Scientist: What surface of the target does this nanobody cover?

Colleague: A patch of loops and helices on an insect low molecular weight phosphotyrosine protein phosphatase 1, mixing hydrophobic and charged side chains. The structures and binding effects here all come from computation, not measurement.

Scientist: I number each chain sequentially, without an antibody scheme.

The target is: MVRKVLMICLGNICRSPIAEVVMVDTLEKANVKDVEVDSAAIGGWHVGNRADPRAISTLQKHGLKCTHIVRQIRKQDFSEFDYIFGMDEDNMSELRRLAPKGSKAELLMLGDFGLEKKNRIIEDPYYERGAEGFETAYQQCVVACAAFMKERLQK

The starting binder, our first baseline, is: QVQLQESGGGLVQSGGSLRLSCAASRNLKLYATVGWYRQAPGNQRELVASIEYDGSTKYVDSVKGRFTISRDIAENTVYLQMNSLNPEDTAVYYCKGAVWLDFDLGDYWGKGTQVTVSS

Folding the sequences together gives this model.
């Protein structure tokens, strides 16, 4: 049975595309099969666009390609996906509010995996003028995705 | 339950200033747009100023250079600084938010705050 992982942030242009690409790369390097990864937004500001150029550039510096097209989270995502990840507490609050009662998806904060408690929030870099916050988010995703894979996807 | 609460209205003499506040009950980051509208007696409600999620602003020509819209995301509040007021600015001022709620975008209005500019 294919396991499904959904990465969520507010706009789906900064953090969740990075998390998606990093999760895919983590799975490929570990030869973990039968896992599908996607990402989506809480709000629809950027639907149909590509990720933020700073996110794409950050991933490219690490040899990774991002081709994601922004979409908004749907009600059916909560029954289709096994794991839905928020990046910060605001994301988690909205996910809990949006989730239909009794839906199967496990709602998790990505930074609760493998990161020290003080670094478990993957902060929103959108309003920054540069790319430093994007590199920080990338590094957090590398650690968190590896830990999540070991804990939940590799027995 | 989306709620917008305006404050800061009142009576002011021509040439004076007022600062209106719109306190949002939901995280301002969820709002696509927050705007100030006004309605004078006998007129339709009109846009005065708006601020988008990315911080960009728009103003109606009659208030450019006199009014400034701003926000404080940490305080969940949008402001309208109104300078060089004249009697034409007399109206009820409404805060309107377009907010992402329940998988969709919805429009919400505050109850309004009266601004009266005397000669």
């Amino acid at each position: 049975m294919v396991r499904k992982v959904l990465m969520i942030c507010l706009g789906n242009i900064c953090r969740s595309p990075i998390a998606e690409v990093v999760m895919v790369d983590t799975l490929e390097k570990a030869n973990v099969k039968d896992v599908e990864v996607d990402s989506a937004a809480i709000g629809g500001w950027h639907v149909g666009n590509r990720a933020d150029p700073r996110a794409i550039s950050t991933l490219q510096k690490h040899g990774l390609k991002c081709t994601h097209i922004v979409r908004q989270i749907r009600k059916q995502d909560f029954s289709e996906f096994d794991y839905i990840f928020g990046m910060d507490e605001d994301n988690m609050s909205e996910l809990r509010r949006l989730a239909p009662k009794g839906s199967k998806a496990e709602l998790l904060m990505l930074g609760d995996f493998g990161l020290e408690k003080k670094n478990r929030i993957i902060e929103d870099p959108y309003y920054e003028r540069g790319a430093e916050g994007f590199e920080t988010a990338y590094q957090q995703c590398v650690v968190a995705c590896a830990a999540f894979m070991k804990e939940r996807l590799q027995k | 339950q989306v709620q917008l609460q305006e404050s800061g209205g009142g009576l002011v003499q021509s040439g004076g200033s007022l600062r209106l506040s719109c306190a949002a009950s939901r995280n301002l980051k969820l709002y696509a747009t927050v705007g100030w509208y006004r309605q004078a007696p006998g007129n339709q409600r009109e846009l005065v100023a708006s601020i988008e999620y990315d911080g960009s602003t728009k103003y109606v020509d009659s208030v450019k250079g006199r009014f400034t819209i701003s926000r404080d995301i940490a305080e969940n509040t949008v402001y309208l600084q109104m300078n060089s007021l004249n009697p034409e600015d007399t109206a009820v001022y409404y805060c309107k938010g377009a907010v992402w709620l329940d998988f969709d975008l919805g429009d919400y209005w505050g109850k309004g705050t009266q601004v009266t500019v005397s000669s």

What does the binder swap p.Leu101Val do? In CDR3, Leu101 only grazes target Arg97.

Colleague: Predicted affinity rises, and Val101 joins the baseline. It also just brushes Arg97, so the contacts don't explain the gain.

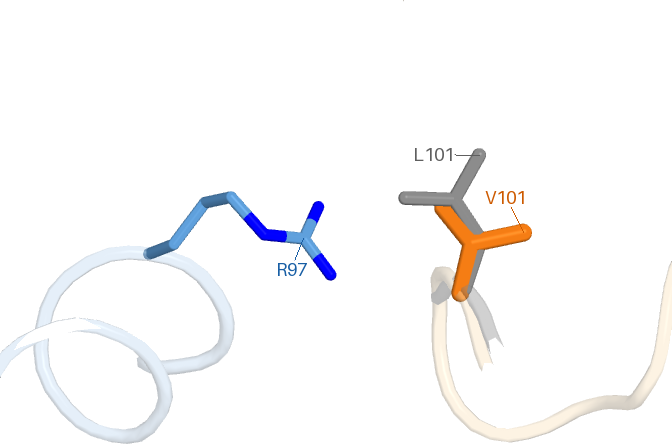
Binder swap p.Leu101Val beside Arg97, with the old side chain gray, the new one orange and the target blue. Each close-up shows one of several predicted models, with close polar atoms joined by dashes; the text counts only contacts that most of the models share.

Scientist: And p.Val101Trp, at that same light contact?

Colleague: Predicted affinity falls sharply. No reliable bound arrangement emerges, perhaps because the fused rings fit poorly here.

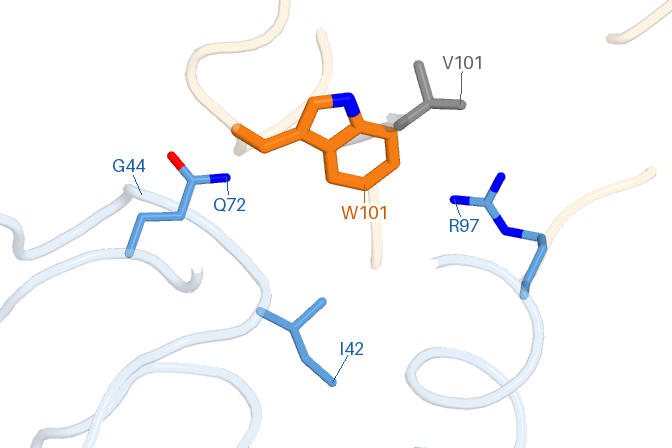
The p.Val101Trp swap with target Ile42, Gly44, Gln72 and Arg97.

Scientist: CDR3's Phe103 nestles against target Ile73, Arg74, Lys75, Phe78 and Leu98. What about p.Phe103Trp?

Colleague: It is expected to hurt badly. Trp103 keeps those neighbors and hydrogen-bonds to Leu98's backbone, while binder Lys29 and Ala32 gain contacts. But binder Trp100 leaves target Gly43, Gly44 and Trp45, suggesting that the larger ring displaces the loop.

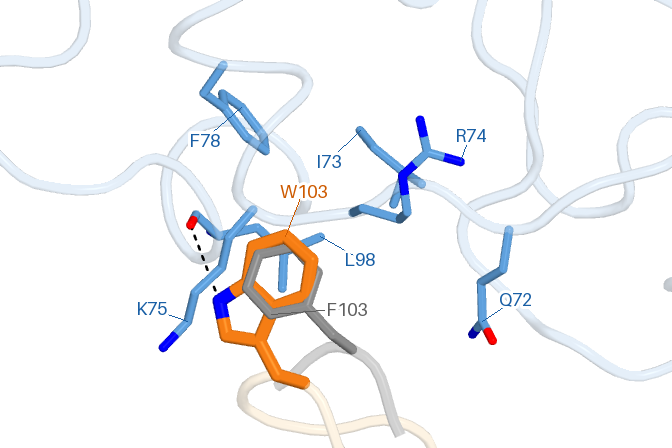
The p.Phe103Trp swap among target Ile73, Arg74, Lys75, Phe78 and Leu98.

Scientist: In CDR1, Lys29 rests on target Leu10. How does p.Lys29Val fare?

Colleague: The predicted effect is strongly negative, with no dependable docking. Lysine's reach or charge may matter.

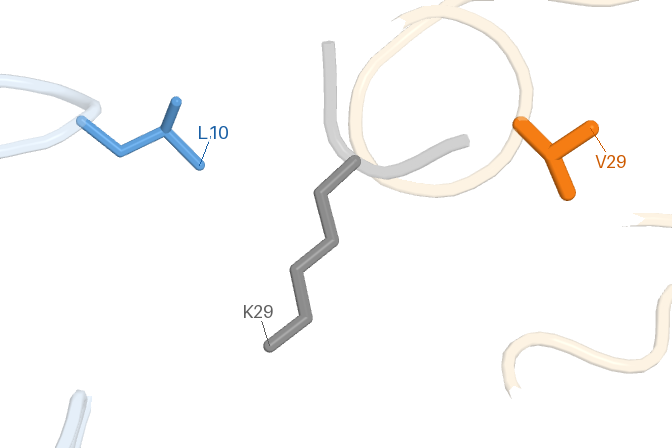
The p.Lys29Val swap beside target Leu10.

Scientist: What if p.Phe103Asn replaces the ring lying between target Ile73, Phe78 and Leu98?

Colleague: Predicted affinity falls steeply, and the binder's placement becomes uncertain. A small polar amide probably cannot fill that hydrophobic pocket.

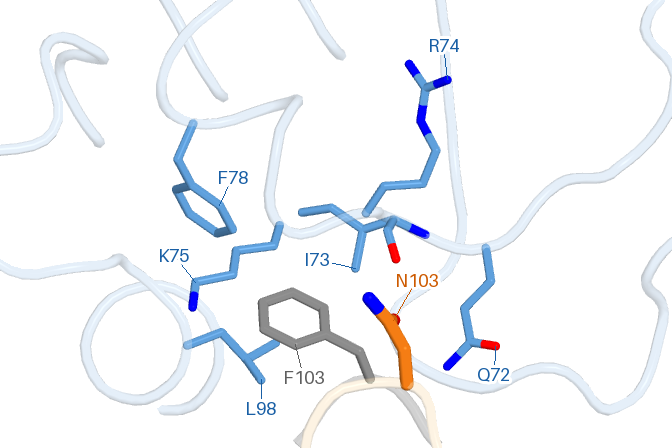
The p.Phe103Asn swap with target Ile73, Phe78 and Leu98.

Scientist: CDR2's Tyr53 lies against target Trp45 and His46, and its backbone hydrogen-bonds to target Tyr127. What about p.Tyr53Phe?

Colleague: It is predicted to be tolerated, leaving the baseline as it is. All those contacts persist, so the hydroxyl seems dispensable.

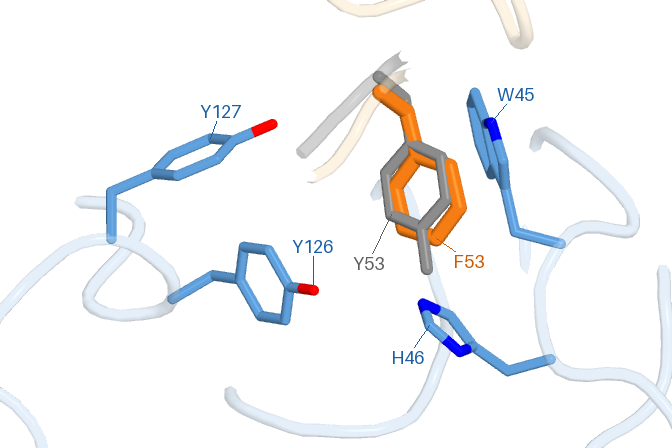
The p.Tyr53Phe swap near target Trp45, His46 and Tyr127.

Scientist: And p.Ala32Leu in CDR1, where alanine skims target Trp45?

Colleague: Predicted affinity holds steady, so Ala32 stays. Leucine also only skims Trp45, apparently adding no useful packing.

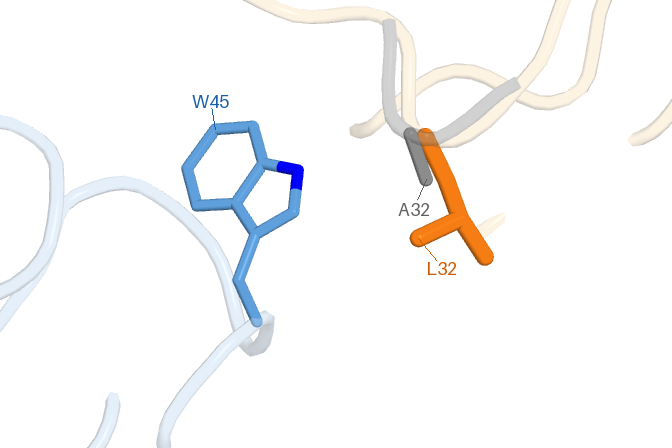
The p.Ala32Leu swap beside target Trp45.

Scientist: CDR3's Asp102 forms a salt bridge with target Arg97. What happens with p.Asp102Tyr?

Colleague: That is predicted to be very damaging. No trustworthy complex results, plausibly because neutral tyrosine cannot replace the charge pair.

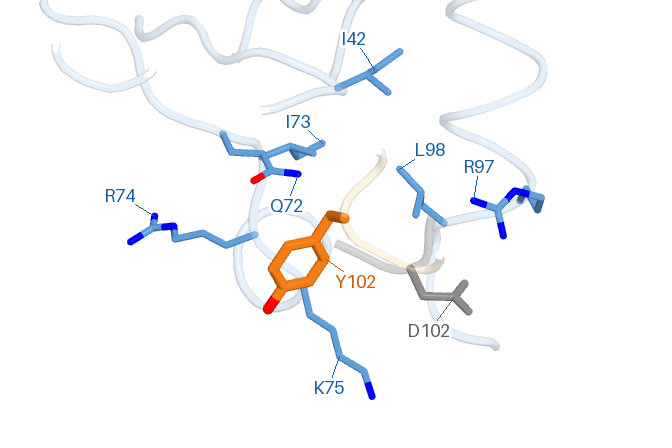
The p.Asp102Tyr swap with target Arg97 and its surroundings.

Scientist: How about p.Tyr53His, changing the ring against target Trp45 and His46?

Colleague: The predicted effect is neutral, and the baseline stands. His53 loses His46 but keeps Trp45 and the backbone bond to Tyr127, so the His46 contact probably contributes little.

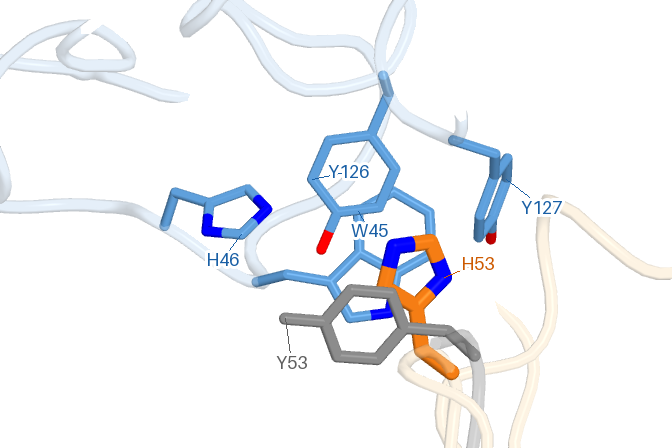
The p.Tyr53His swap near target Trp45, His46 and Tyr127.

Scientist: Phe103's pocket includes target Phe78 and Leu98. What does p.Phe103Leu do there?

Colleague: It is expected to hurt, though less than the earlier swaps here. Leu103 picks up target Gln72 and loses Phe78, while binder Lys29 gains a salt bridge to target Asp124. Leucine likely suits the pocket's chemistry but fills it less well.

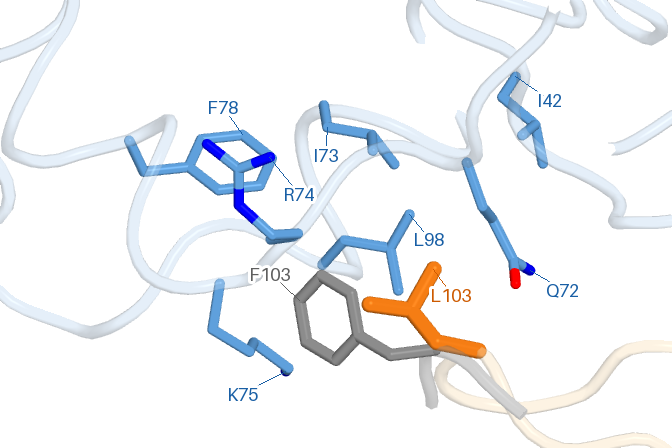
The p.Phe103Leu swap among target Gln72, Ile73, Phe78 and Leu98.

Scientist: And p.Asp102Pro, at the partner of target Arg97?

Colleague: Predicted affinity falls a long way, with no convincing placement. Proline removes the charge, as tyrosine does, and may also distort the loop.

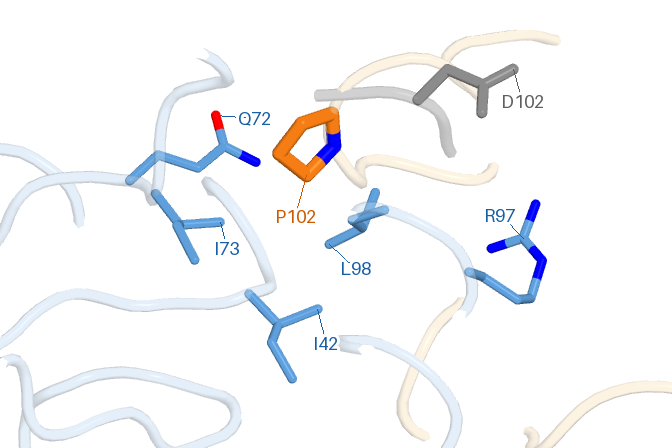
The p.Asp102Pro swap near target Arg97 and Leu98.

Scientist: Phe103 also touches target Arg74 and Lys75. What comes of p.Phe103Asp?

Colleague: A large negative effect is predicted, and the docking is unresolved. Despite those positive neighbors, burying a carboxylate beside target Phe78 and Leu98 is probably costly.

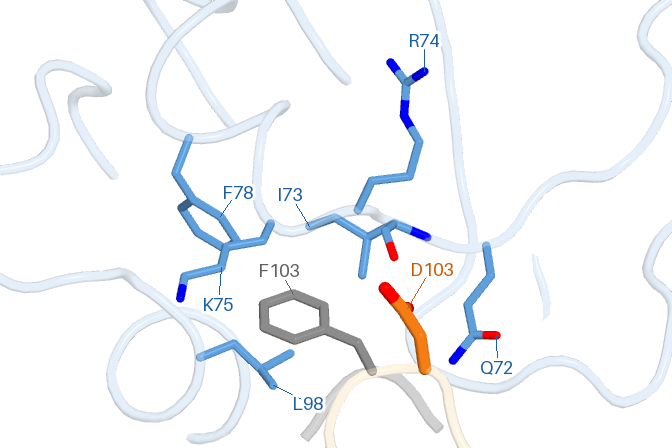
The p.Phe103Asp swap with target Arg74, Lys75, Phe78 and Leu98.

Scientist: CDR3's Trp100 covers target Gly43, Gly44, Trp45 and Gln72. What about p.Trp100Thr?

Colleague: It is predicted to be highly damaging. Thr100 hydrogen-bonds to Gly44's backbone and, through its own backbone, to Gln72. Binder Val101 gains target Ile42, but binder Phe103 loses target Ile73, and binder Arg26 comes off target Arg97. The new bonds apparently cannot replace a broad ring lying over the glycines.

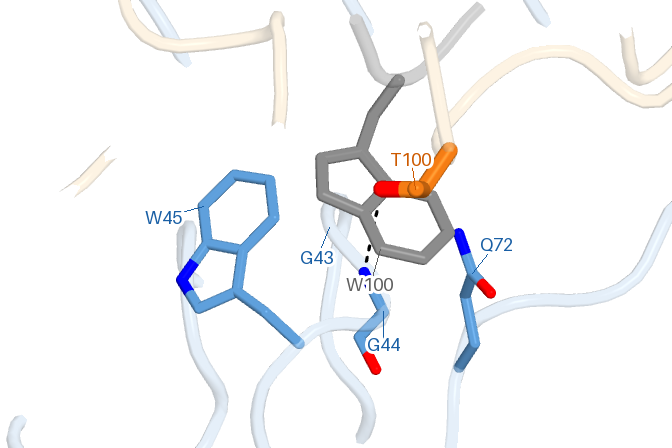
The p.Trp100Thr swap with target Gly43, Gly44, Trp45 and Gln72.

Scientist: In CDR1, Leu30 leans on target Glu94. How does p.Leu30Tyr fare?

Colleague: It is predicted to be advantageous and enters the baseline. Tyr30 spans target Glu94 and Leu10. Binder Lys29 gains packing and a salt bridge with target Asp90, and binder Tyr31's backbone bonds to target Trp45. Binder Asn27 loses its bond to Asp90, and Arg26 its packing on target Arg97. The longer side chain may seat CDR1 more snugly.

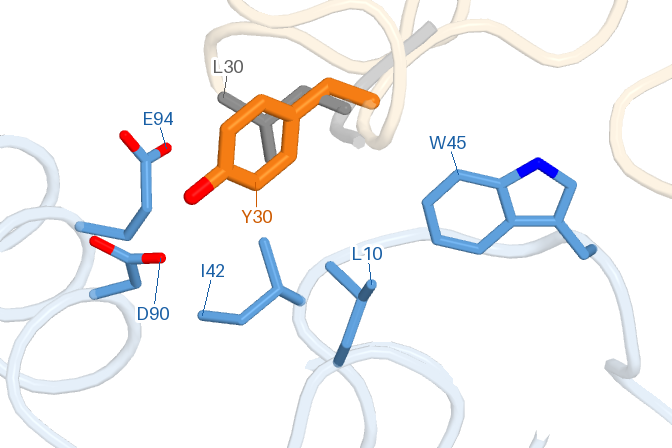
The p.Leu30Tyr swap among target Leu10, Trp45, Asp90 and Glu94.

Scientist: This round combines p.Tyr30Leu, p.Ala98Gly and p.Val101Glu. Tyr30 touches target Leu10 and Glu94, CDR3's Ala98 has no consistent contact, and Val101 grazes target Arg97. What happens?

Colleague: Together they are expected to hurt greatly, and no reliable complex emerges. The blame can't be pinned on one swap, though earlier designs dock with Leu30, which suggests the CDR3 changes contribute.

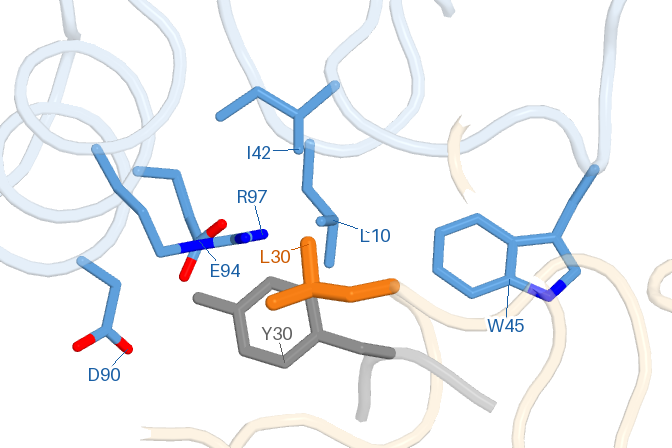
The p.Tyr30Leu swap with target Leu10, Asp90 and Glu94.

Scientist: Lys29 now touches target Leu10 and pairs with target Asp90. What about p.Lys29Leu?

Colleague: Predicted affinity falls heavily, leaving the binder's position in doubt. As with valine, a hydrophobic group seems a poor substitute for the long, charged chain.

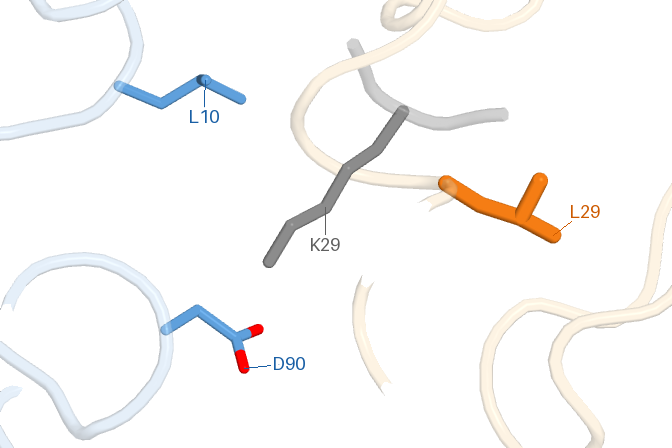
The p.Lys29Leu swap beside target Leu10 and Asp90.

Scientist: How do p.Ala32Tyr, p.Val101Tyr and p.Gly106Glu fare together? Ala32 skims target Trp45, Val101 grazes target Arg97, and CDR3's Gly106 makes no lasting contact.

Colleague: The predicted effect is positive, and all three join the baseline. Tyr101 lies against Arg97 and hydrogen-bonds to it through the binder backbone. Tyr32 only brushes Trp45, Glu106 has no regular partner, and binder Tyr53 loses target His46 and Tyr127. A ring against arginine is a plausible contributor, but this round doesn't isolate it.

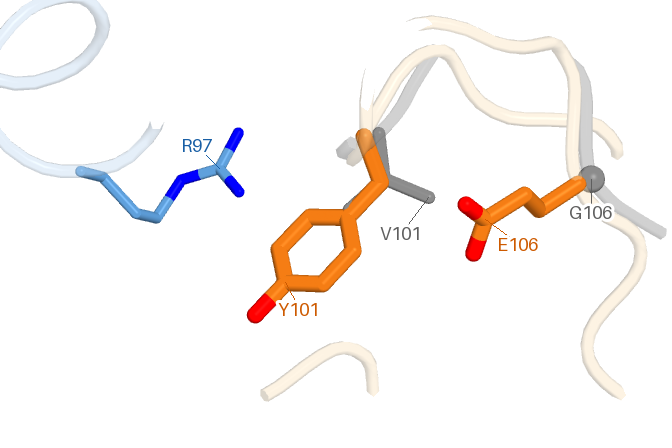
The p.Val101Tyr and p.Gly106Glu swaps, shown with target Arg97.

Scientist: And p.Tyr32Leu, at that light contact with target Trp45?

Colleague: Predicted affinity is essentially unchanged, so Tyr32 stays. Leucine brushes Trp45 just as lightly, suggesting that the ring isn't needed.

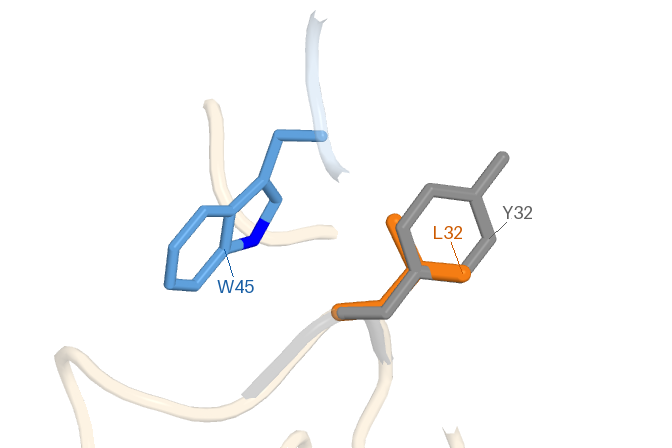
The p.Tyr32Leu swap beside target Trp45.

Scientist: Which design comes out best overall?

Colleague: The one carrying p.Leu30Tyr, p.Ala32Tyr, p.Leu101Tyr and p.Gly106Glu relative to the start. Its predicted affinity is far higher, and its interface is modelled with confidence.

Its sequence is: QVQLQESGGGLVQSGGSLRLSCAASRNLKYYYTVGWYRQAPGNQRELVASIEYDGSTKYVDSVKGRFTISRDIAENTVYLQMNSLNPEDTAVYYCKGAVWYDFDLEDYWGKGTQVTVSS

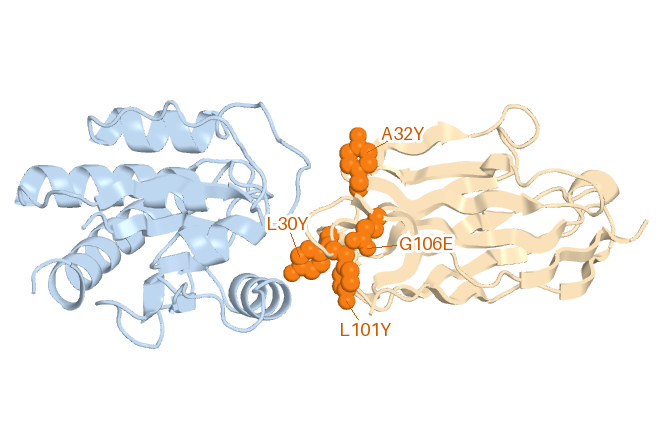
The final complex, with the target pale blue, the binder pale orange and the side chains that differ from the start as orange spheres.

Scientist: So what does this target want from a binder?

Colleague: The predictions favor a CDR3 with broad Trp100 over the target's glycine loop, acidic Asp102 against target Arg97, and Phe103 in the pocket by target Phe78 and Leu98. In CDR1, they favor positive Lys29 near target Asp90, and Tyr30 spanning target Leu10 and Glu94. At binder position 101, valine is favored over leucine, and tyrosine belongs to the best combination. Binder positions 32 and 53 accept the alternatives tried.

They argue against removing the charges at binder positions 29 and 102, shrinking Trp100, putting tryptophan at 101, or making Phe103 larger, smaller or polar. Extra hydrogen bonds are not expected to compensate when the main aromatic packing is lost.